Biochemist: How does a small helical protein cover a largely greasy surface while accommodating the polar and charged groups scattered across it? That is the problem here, on a PilZ domain-containing protein from Neptunomonas.

The target, possibly a single domain, is: MPRQYIRHPAQIPIQVEDASHTLECPAQTHNISLGGLACESRLAFSPGDRVEIVIPILQPAFSAQGHVMWCEKYIDHFLLGIGFDNLQQVYAIRMIEQVCHIEQYKQSIEKNGRAITTEEAALEWISKYAKEFPKLH

The starting 64-residue minibinder is: MSKKSKFSSLLEYAIYFLAKFFFEDFKEKFGDEYSEEEIEELEKELDKLIDSILYYFIRLEKNR

Modelled complex:
């Protein structure tokens, strides 16, 4: 999946570690979804490499096992596509997607001149999304 | 419906309910691939994830 998500606001710092944990690579996400994530890295990886993805801004840090699907070289960095290794992490990935969406929503509202707290932005976003969950109420 | 009427805020309730919705969807689609013990462990991890997300939002507000 060579798709790049050049959506600016939802860049989350992550760490990408090889399976032996002997190499840590700070990276920034460009997107996260059920199909995997795309991130920017200073280090190259090879397709098939097993990696651990760690999101340290969450407390406790979220981690997941994955594998490199593709790696594209650029002038001063690499873009990685990483697939998740098991489906039990689907619900967690969905929640992290919502965190990213809430941040994007907040920034959009503030760009249009309306002051909004993170809690207000989250409630507004979830309220709009909740209409798609008939059992939410 | 909520079994957690003691939530301290609407945000806490909303995040919890959304997470449980995604977890129930996961169980419906993939639950047969896991033992009862594995599902219980995943539910504990979900609770940790919920707390982590709420903490992240609180921390984000303090940095503004």
């Amino acid at each position: 999946m060579p798709r790049q998500y050049i959506r600016h606001p939802a860049q989350i710092p992550i760490q990408v570690e090889d399976a032996s944990h002997t190499l840590e690579c700070p990276a920034q996400t460009h997107n996260i979804s059920l199909g995997g994530l795309a991130c920017e890295s200073r280090l190259a990886f090879s397709p098939g490499d097993r990696v651990e993805i760690v999101i340290p801004i969450l407390q406790p840090a979220f981690s997941a096992q994955g594998h490199v699907m593709w790696c594209e070289k650029y002038i001063d960095h690499f873009l990685l596509g990483i697939g998740f290794d098991n489906l039990q992490q689907v619900y967690a990935i969905r929640m992290i997607e919502q965190v990213c969406h809430i941040e994007q929503y907040k920034q959009s509202i503030e760009k249009n001149g309306r002051a909004i707290t993170t809690e207000e932005a989250a409630l507004e976003w979830i309220s709009k999304y909740a209409k798609e969950f008939p059992k939410l109420h | 419906m909520s079994k957690k009427s003691k939530f301290s805020s609407l945000l806490e309730y909303a995040i919890y309910f959304l997470a449980k919705f995604f977890f129930e969807d996961f169980k419906e689609k993939f639950g047969d691939e896991y033992s009862e013990e594995e599902i219980e462990e995943l539910e504990k991890e979900l609770d940790k994830l919920i707390d982590s997300i709420l903490y992240y939002f609180i921390r984000l507000e303090k940095n503004r």

Structural biologist: The structures and outcomes I describe are computed predictions, plausible but untested by experiment. Each trial is compared with the incumbent, the best design so far, and its substitutions carry forward only if it improves on that design.

Biochemist: Gain, loss or no change from A14M?

Structural biologist: A predicted loss. In the binder's first helix, Ala14 rests against target Ile126. Methionine also reaches target Leu123, but binder Leu18 and Phe22 lose target Phe133, so the extra bulk may disturb nearby packing.

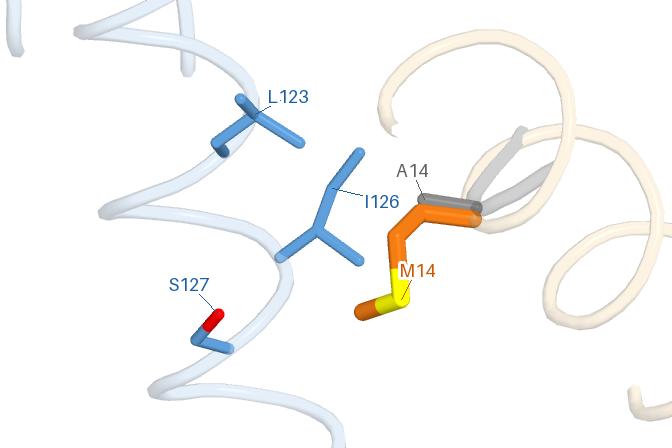
A14M, with the old side chain gray, the new one orange, and target Leu123, Ile126 and Ser127 blue. Each close-up shows one of several predicted models, with close polar atoms joined by dashes; only those that persist from model to model count as bonds in the text.

Biochemist: Is L11T with L46I and R59L bad news for binding?

Structural biologist: Yes, very bad in the prediction. Originally, binder Leu11 touches target Glu119, binder Leu46 touches target Tyr91, and binder Arg59 hydrogen-bonds to the target's Ile57 backbone. Leucine's side chain cannot make that bond, but the variant has no reliable placement, and blame cannot be assigned.

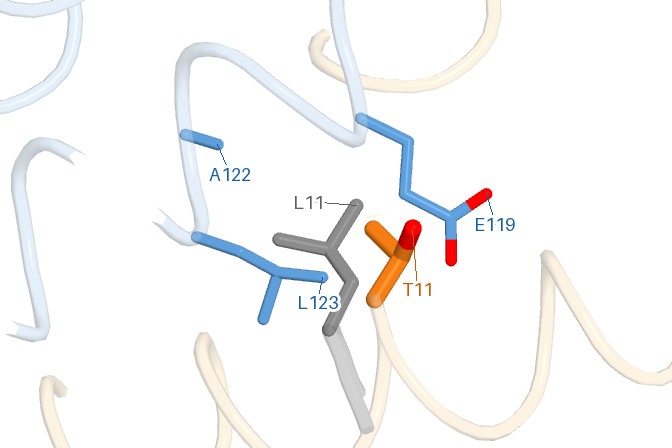
L11T laid onto the earlier design's pose, near target Glu119, Ala122 and Leu123.

Biochemist: Verdict on L11H, L49Y and Y56M?

Structural biologist: Predicted to be strongly detrimental. All keep their partners, while binder Tyr49 adds target Tyr91 and binder Met56 adds target Ile96. However, the binder shifts, and its Leu18 leaves target Met95, Gln98 and Phe133 for other neighbors. Extra local contacts need not mean a better overall fit.

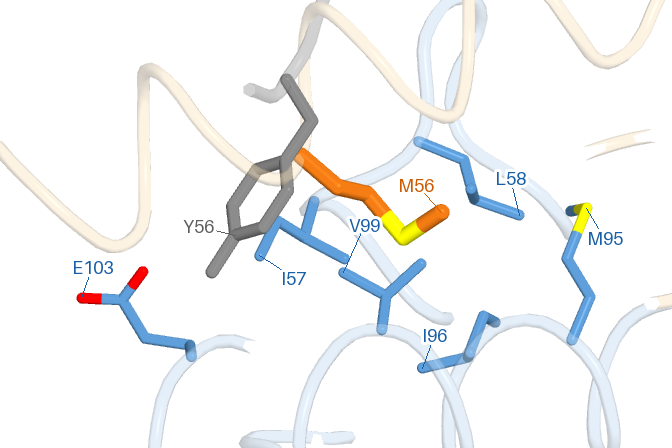
Y56M among target Ile57, Leu58, Ile96 and Val99.

Biochemist: Gain, loss or no change from F22H, L42P and L60E?

Structural biologist: A large predicted loss, with no dependable pose. Binder Phe22 normally nestles among target Tyr91, Arg94, Met95, Gln98 and Phe133, binder Leu42 meets target Gln88 and Tyr91, and binder Leu60 is peripheral. Histidine is less hydrophobic and proline could disrupt the second helix, so either might contribute.

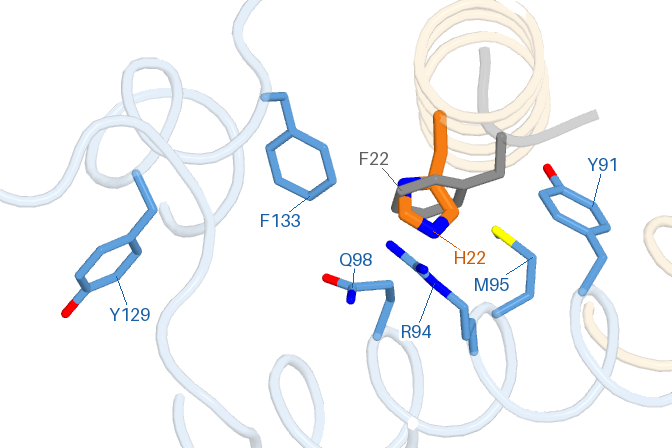
F22H with target Tyr91, Arg94, Met95 and Gln98.

Biochemist: Are F17V, I53F and L60N bad news?

Structural biologist: Yes, the prediction is far worse and the placement uncertain. In the incumbent, Phe17 and Leu60 hardly engage, whereas Ile53 sits against target Met95 and Val99. A ring there might crowd the interface, though that change is not isolated.

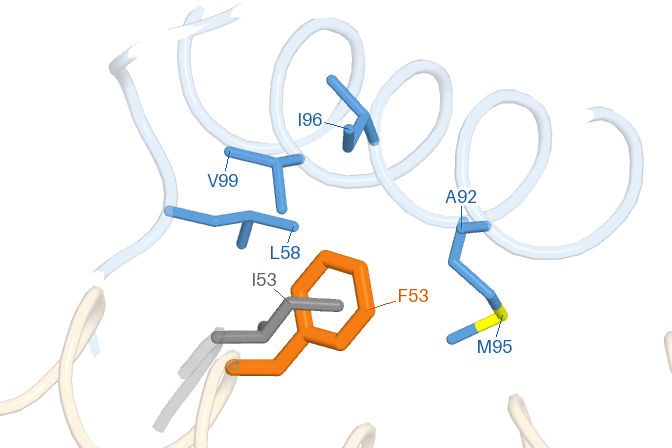
I53F beside target Met95, Ile96 and Val99.

Biochemist: Verdict on F17R, F26M and E40K?

Structural biologist: Beneficial, as modelled, and all three enter the incumbent. Binder Phe17 had no steady partner, but arginine lies against target Ile126 and hydrogen-bonds to target Ser127, suiting its greasy stem and polar tip. Binder Met26 keeps target Gln88 and Tyr91 but loses Leu87, and binder position 40 stays out of contact. Backbone hydrogen bonds also appear from binder Leu10 and Leu11 to target Glu119. No single substitution can claim the credit.

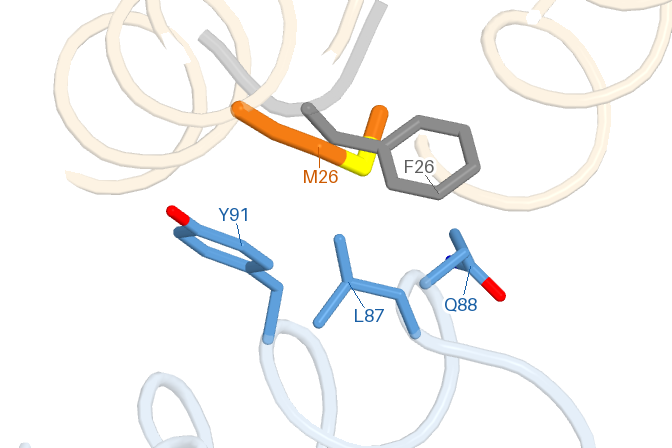
F26M beside target Leu87, Gln88 and Tyr91.

Biochemist: Gain, loss or no change from F22I?

Structural biologist: A large predicted loss. Isoleucine keeps most of the ring's partners but misses target Phe133. The binder moves, and its Asp25 trades a hydrogen bond to target Tyr91 for a salt bridge with target Arg94. Hydrophobicity alone seems insufficient without the ring's shape and reach.

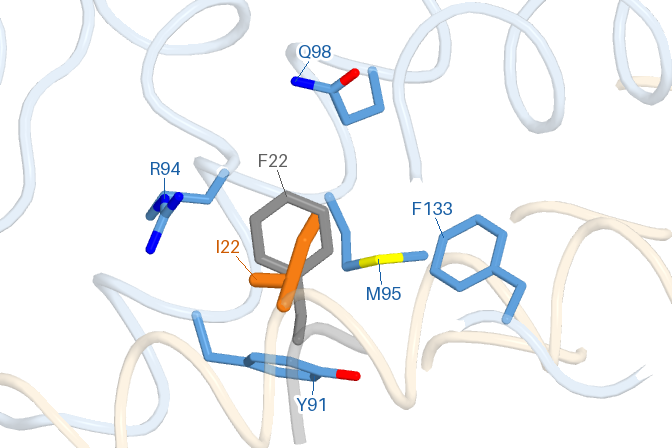
F22I among target Tyr91, Arg94, Met95, Gln98 and Phe133.

Biochemist: Do E45S, S52F and L60R spell bad news?

Structural biologist: Yes, the computed result is far worse. Binder position 45 still only grazes target Gln88, and binder position 52 loses target Leu58 as the pose shifts. Binder Arg60 turns a contact with target Glu103 into a salt bridge, but approaches the target's positive Lys106, which may offset the attraction.

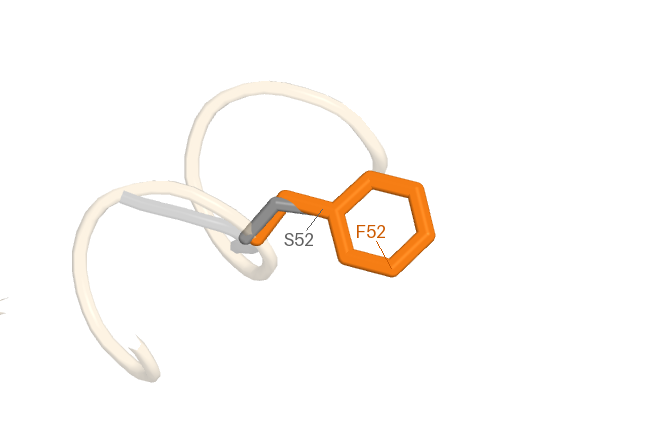
S52F, with the old binder laid onto the new pose and no target residue near enough to draw.

Biochemist: Verdict on L49F?

Structural biologist: Strongly detrimental in the prediction. On the binder's second helix, Leu49 contacts target Ala92, Met95 and Ile96. Phenylalanine retains these and adds target Leu58 and Phe62, while binder Leu46 loses target Met95. The contacts don't readily explain such a drop, though crowding is possible.

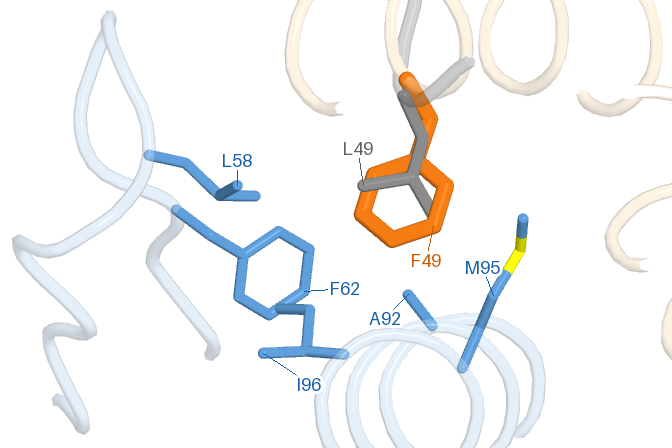
L49F among target Leu58, Phe62, Ala92, Met95 and Ile96.

Biochemist: Gain, loss or no change from D25S?

Structural biologist: A large predicted loss. Binder Asp25 hydrogen-bonds to target Tyr91 and touches target Pro134, whereas serine holds neither. It is probably too short to replace the carboxylate.

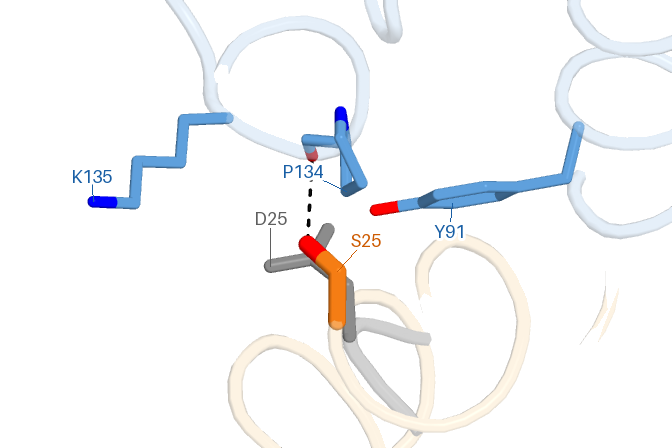
D25S near target Tyr91, Pro134 and Lys135.

Biochemist: Are L18P, S52A and E61D bad news?

Structural biologist: Yes, predicted to be very bad, with no trustworthy arrangement. In the incumbent, Leu18 contacts target Gln98, Ile126 and Phe133, binder Ser52 touches target Leu58, and binder Glu61 hydrogen-bonds to target Thr118. Proline may distort the first helix and aspartate may fall short, but their effects are entangled.

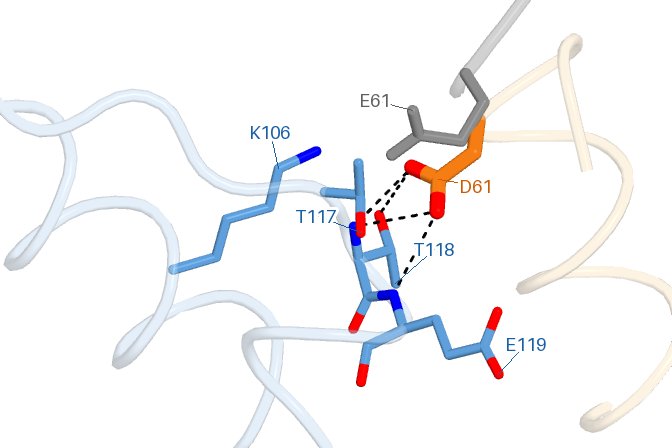
E61D near target Lys106, Thr117, Thr118 and Glu119.

Biochemist: Verdict on S52F alone?

Structural biologist: Strongly detrimental, as modelled. The position exchanges target Leu58 for Phe62, the binder shifts, and its Asp25 loses the hydrogen bond to target Tyr91. Both variants carrying this ring move, suggesting that there is little room for it.

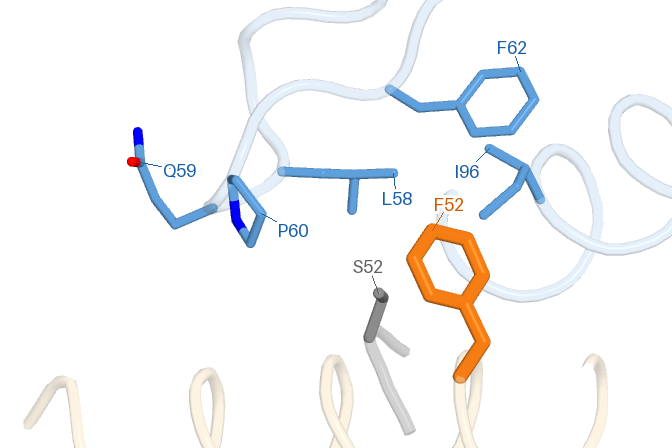
S52F near target Leu58, Gln59, Pro60 and Phe62.

Biochemist: Gain, loss or no change from L42F?

Structural biologist: A predicted gain, so Phe42 joins the incumbent. Leucine at this second-helix position touches target Gln88, and phenylalanine also reaches target Tyr91. Binder Ile53 regains target Met95 too. The aromatic packing plausibly outweighs the losses, which include the backbone hydrogen bonds to target Glu119.

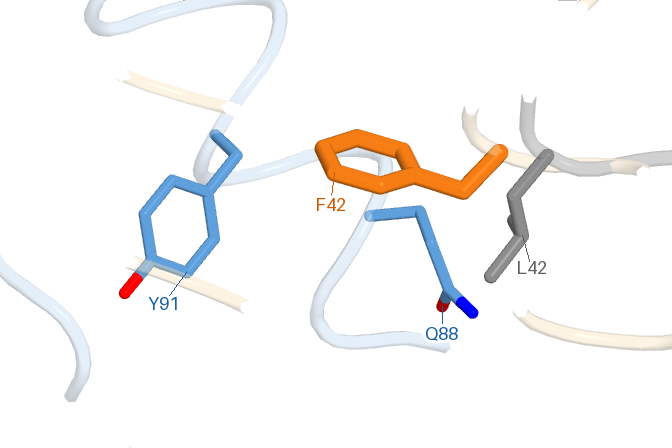
L42F beside target Gln88 and Tyr91.

Biochemist: Is L46Q bad news?

Structural biologist: Yes, it is predicted to be worse. Binder Leu46 only brushes target Met95, and glutamine makes no lasting contact. Yet binder Phe42 loses target Tyr91, so the leucine may help position its neighbors.

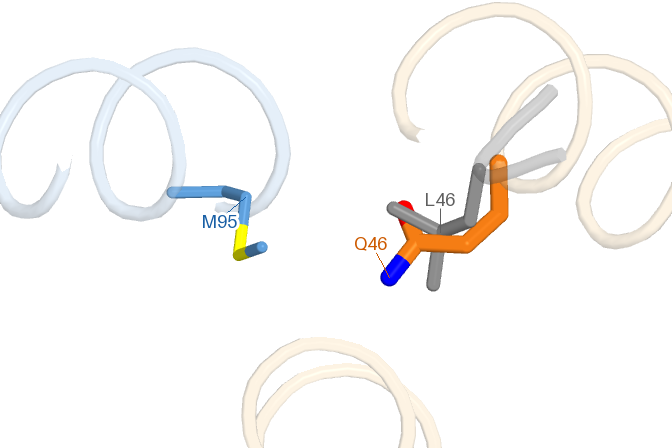
L46Q near target Met95.

Biochemist: Verdict on F22S, I53F and Y55H?

Structural biologist: Predicted to be strongly detrimental, leaving the pose unresolved. Serine removes the binder ring lying against target Tyr91 and Met95. The other substitutions alter the binder where it meets target Val99 and Gln59, respectively. Losing Phe22 is a reasonable suspect given F22I, but I53F also appeared in an earlier losing combination.

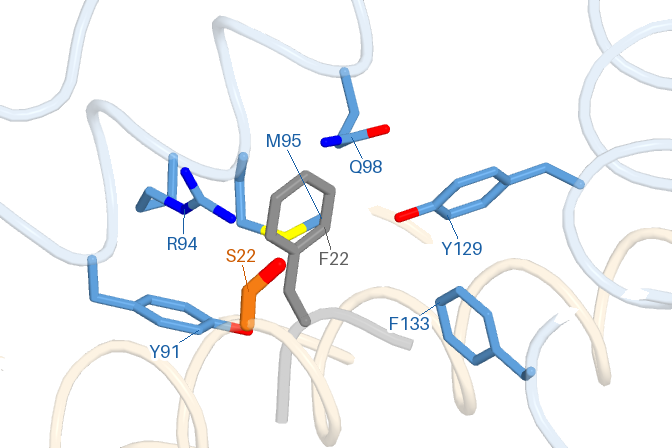
F22S among target Tyr91, Arg94, Met95, Gln98 and Tyr129.

Biochemist: Gain, loss or no change from L18K?

Structural biologist: A large predicted loss. Binder Leu18 fits against target Met95, Gln98 and Ile126, whereas lysine touches only target Trp125. A charge is probably costly in that mostly nonpolar setting, and a new salt bridge from binder Arg64 to target Glu103 does not rescue it.

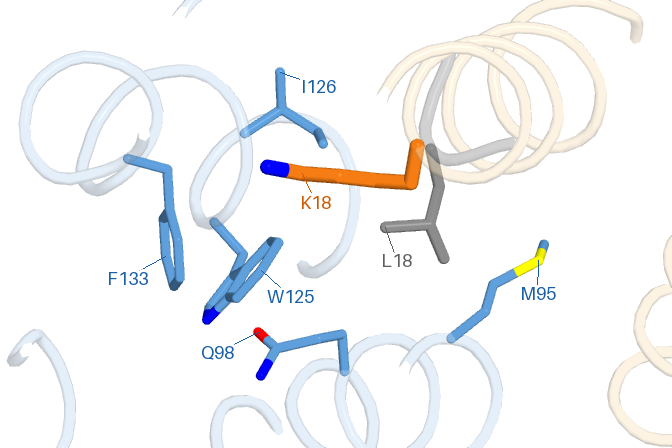
L18K with target Met95, Gln98, Trp125 and Ile126.

Biochemist: Do A14V, Y34W and R59K bring bad news?

Structural biologist: Yes, the computed outcome is worse. Binder Val14 adds target Ile126, while binder Tyr13 loses target Leu123. In the binder's loop, Trp34 keeps target Leu87 and Gln88, and binder position 59 remains marginal. This echoes A14M, without isolating bulk at 14 as the cause.

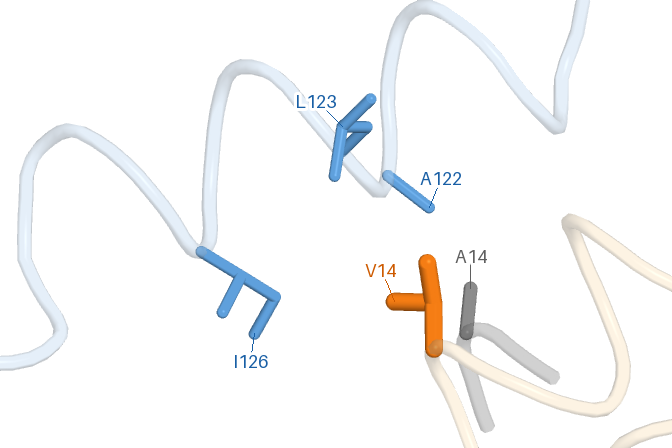
A14V beside target Ala122, Leu123 and Ile126.

Biochemist: Verdict on M26F?

Structural biologist: Beneficial in the prediction, and the incumbent takes it. Binder Met26 now touches only target Tyr91, while the restored phenylalanine also covers target Leu87 and Gln88, probably through its broader face. The earlier winning trio may therefore have succeeded despite F26M.

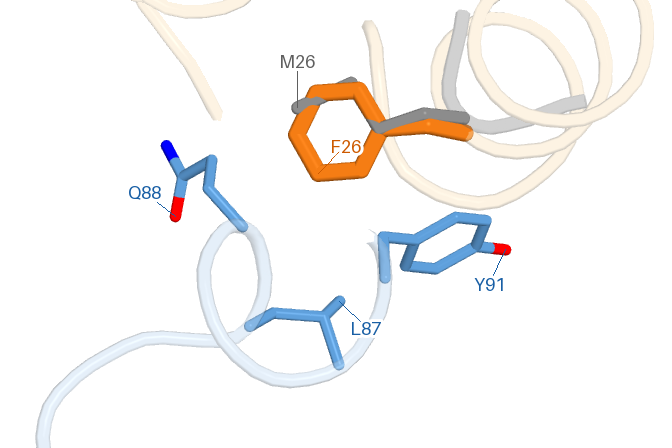
M26F beside target Leu87, Gln88 and Tyr91.

Biochemist: Gain, loss or no change from F26V?

Structural biologist: A large predicted loss. Valine keeps target Tyr91 but gives up target Leu87 and Gln88. Like methionine, it seems unable to span the patch that the ring covers.

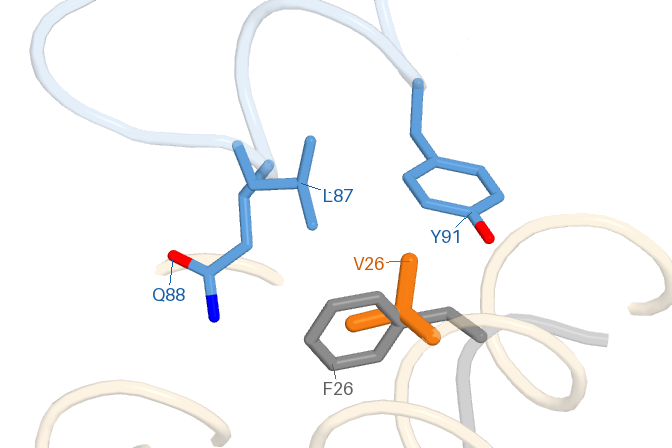
F26V beside target Leu87, Gln88 and Tyr91.

Biochemist: Which design comes out best overall?

Structural biologist: The one carrying F17R, E40K and L42F, with Phe26 restored. It is predicted to be far better than the start, and its interface is modelled with confidence.

Its sequence is: MSKKSKFSSLLEYAIYRLAKFFFEDFKEKFGDEYSEEEIKEFEKELDKLIDSILYYFIRLEKNR

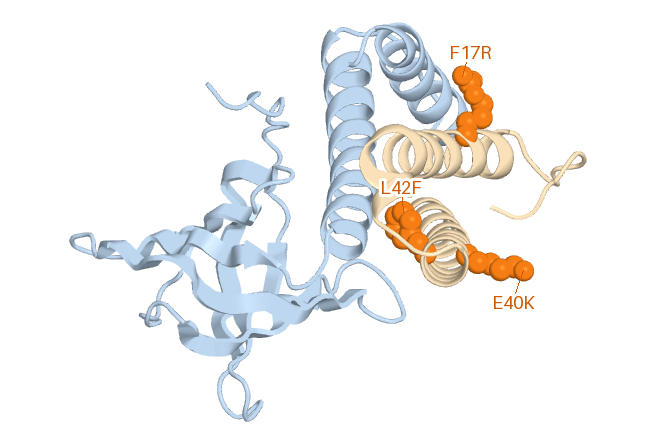
The whole final complex, with the target pale blue, the binder pale orange, and side chains that differ from the start as orange spheres.

Biochemist: So what does this target want from a binder?

Structural biologist: The predictions favor aromatic rings around target Tyr91, supplied by binder Phe22, Phe26 and Phe42, together with a hydrogen bond from binder Asp25. Around target Met95, they favor leucine at binder positions 18 and 49, supported by Leu46. Binder Arg17 against target Ile126, binder Ile53 against target Val99 and binder Glu61 bonded to target Thr118 look worth keeping, though their evidence comes only from combined substitutions.

They also favor small residues at binder positions 14 and 52. They disfavor a charge at 18, a ring at 49, a polar replacement at 46, removal of the rings at 22 or 26 and, less certainly, prolines within the helices. Added bulk appears to pay near target Gln88 and Tyr91, but elsewhere it can add contacts and still worsen the predicted fit.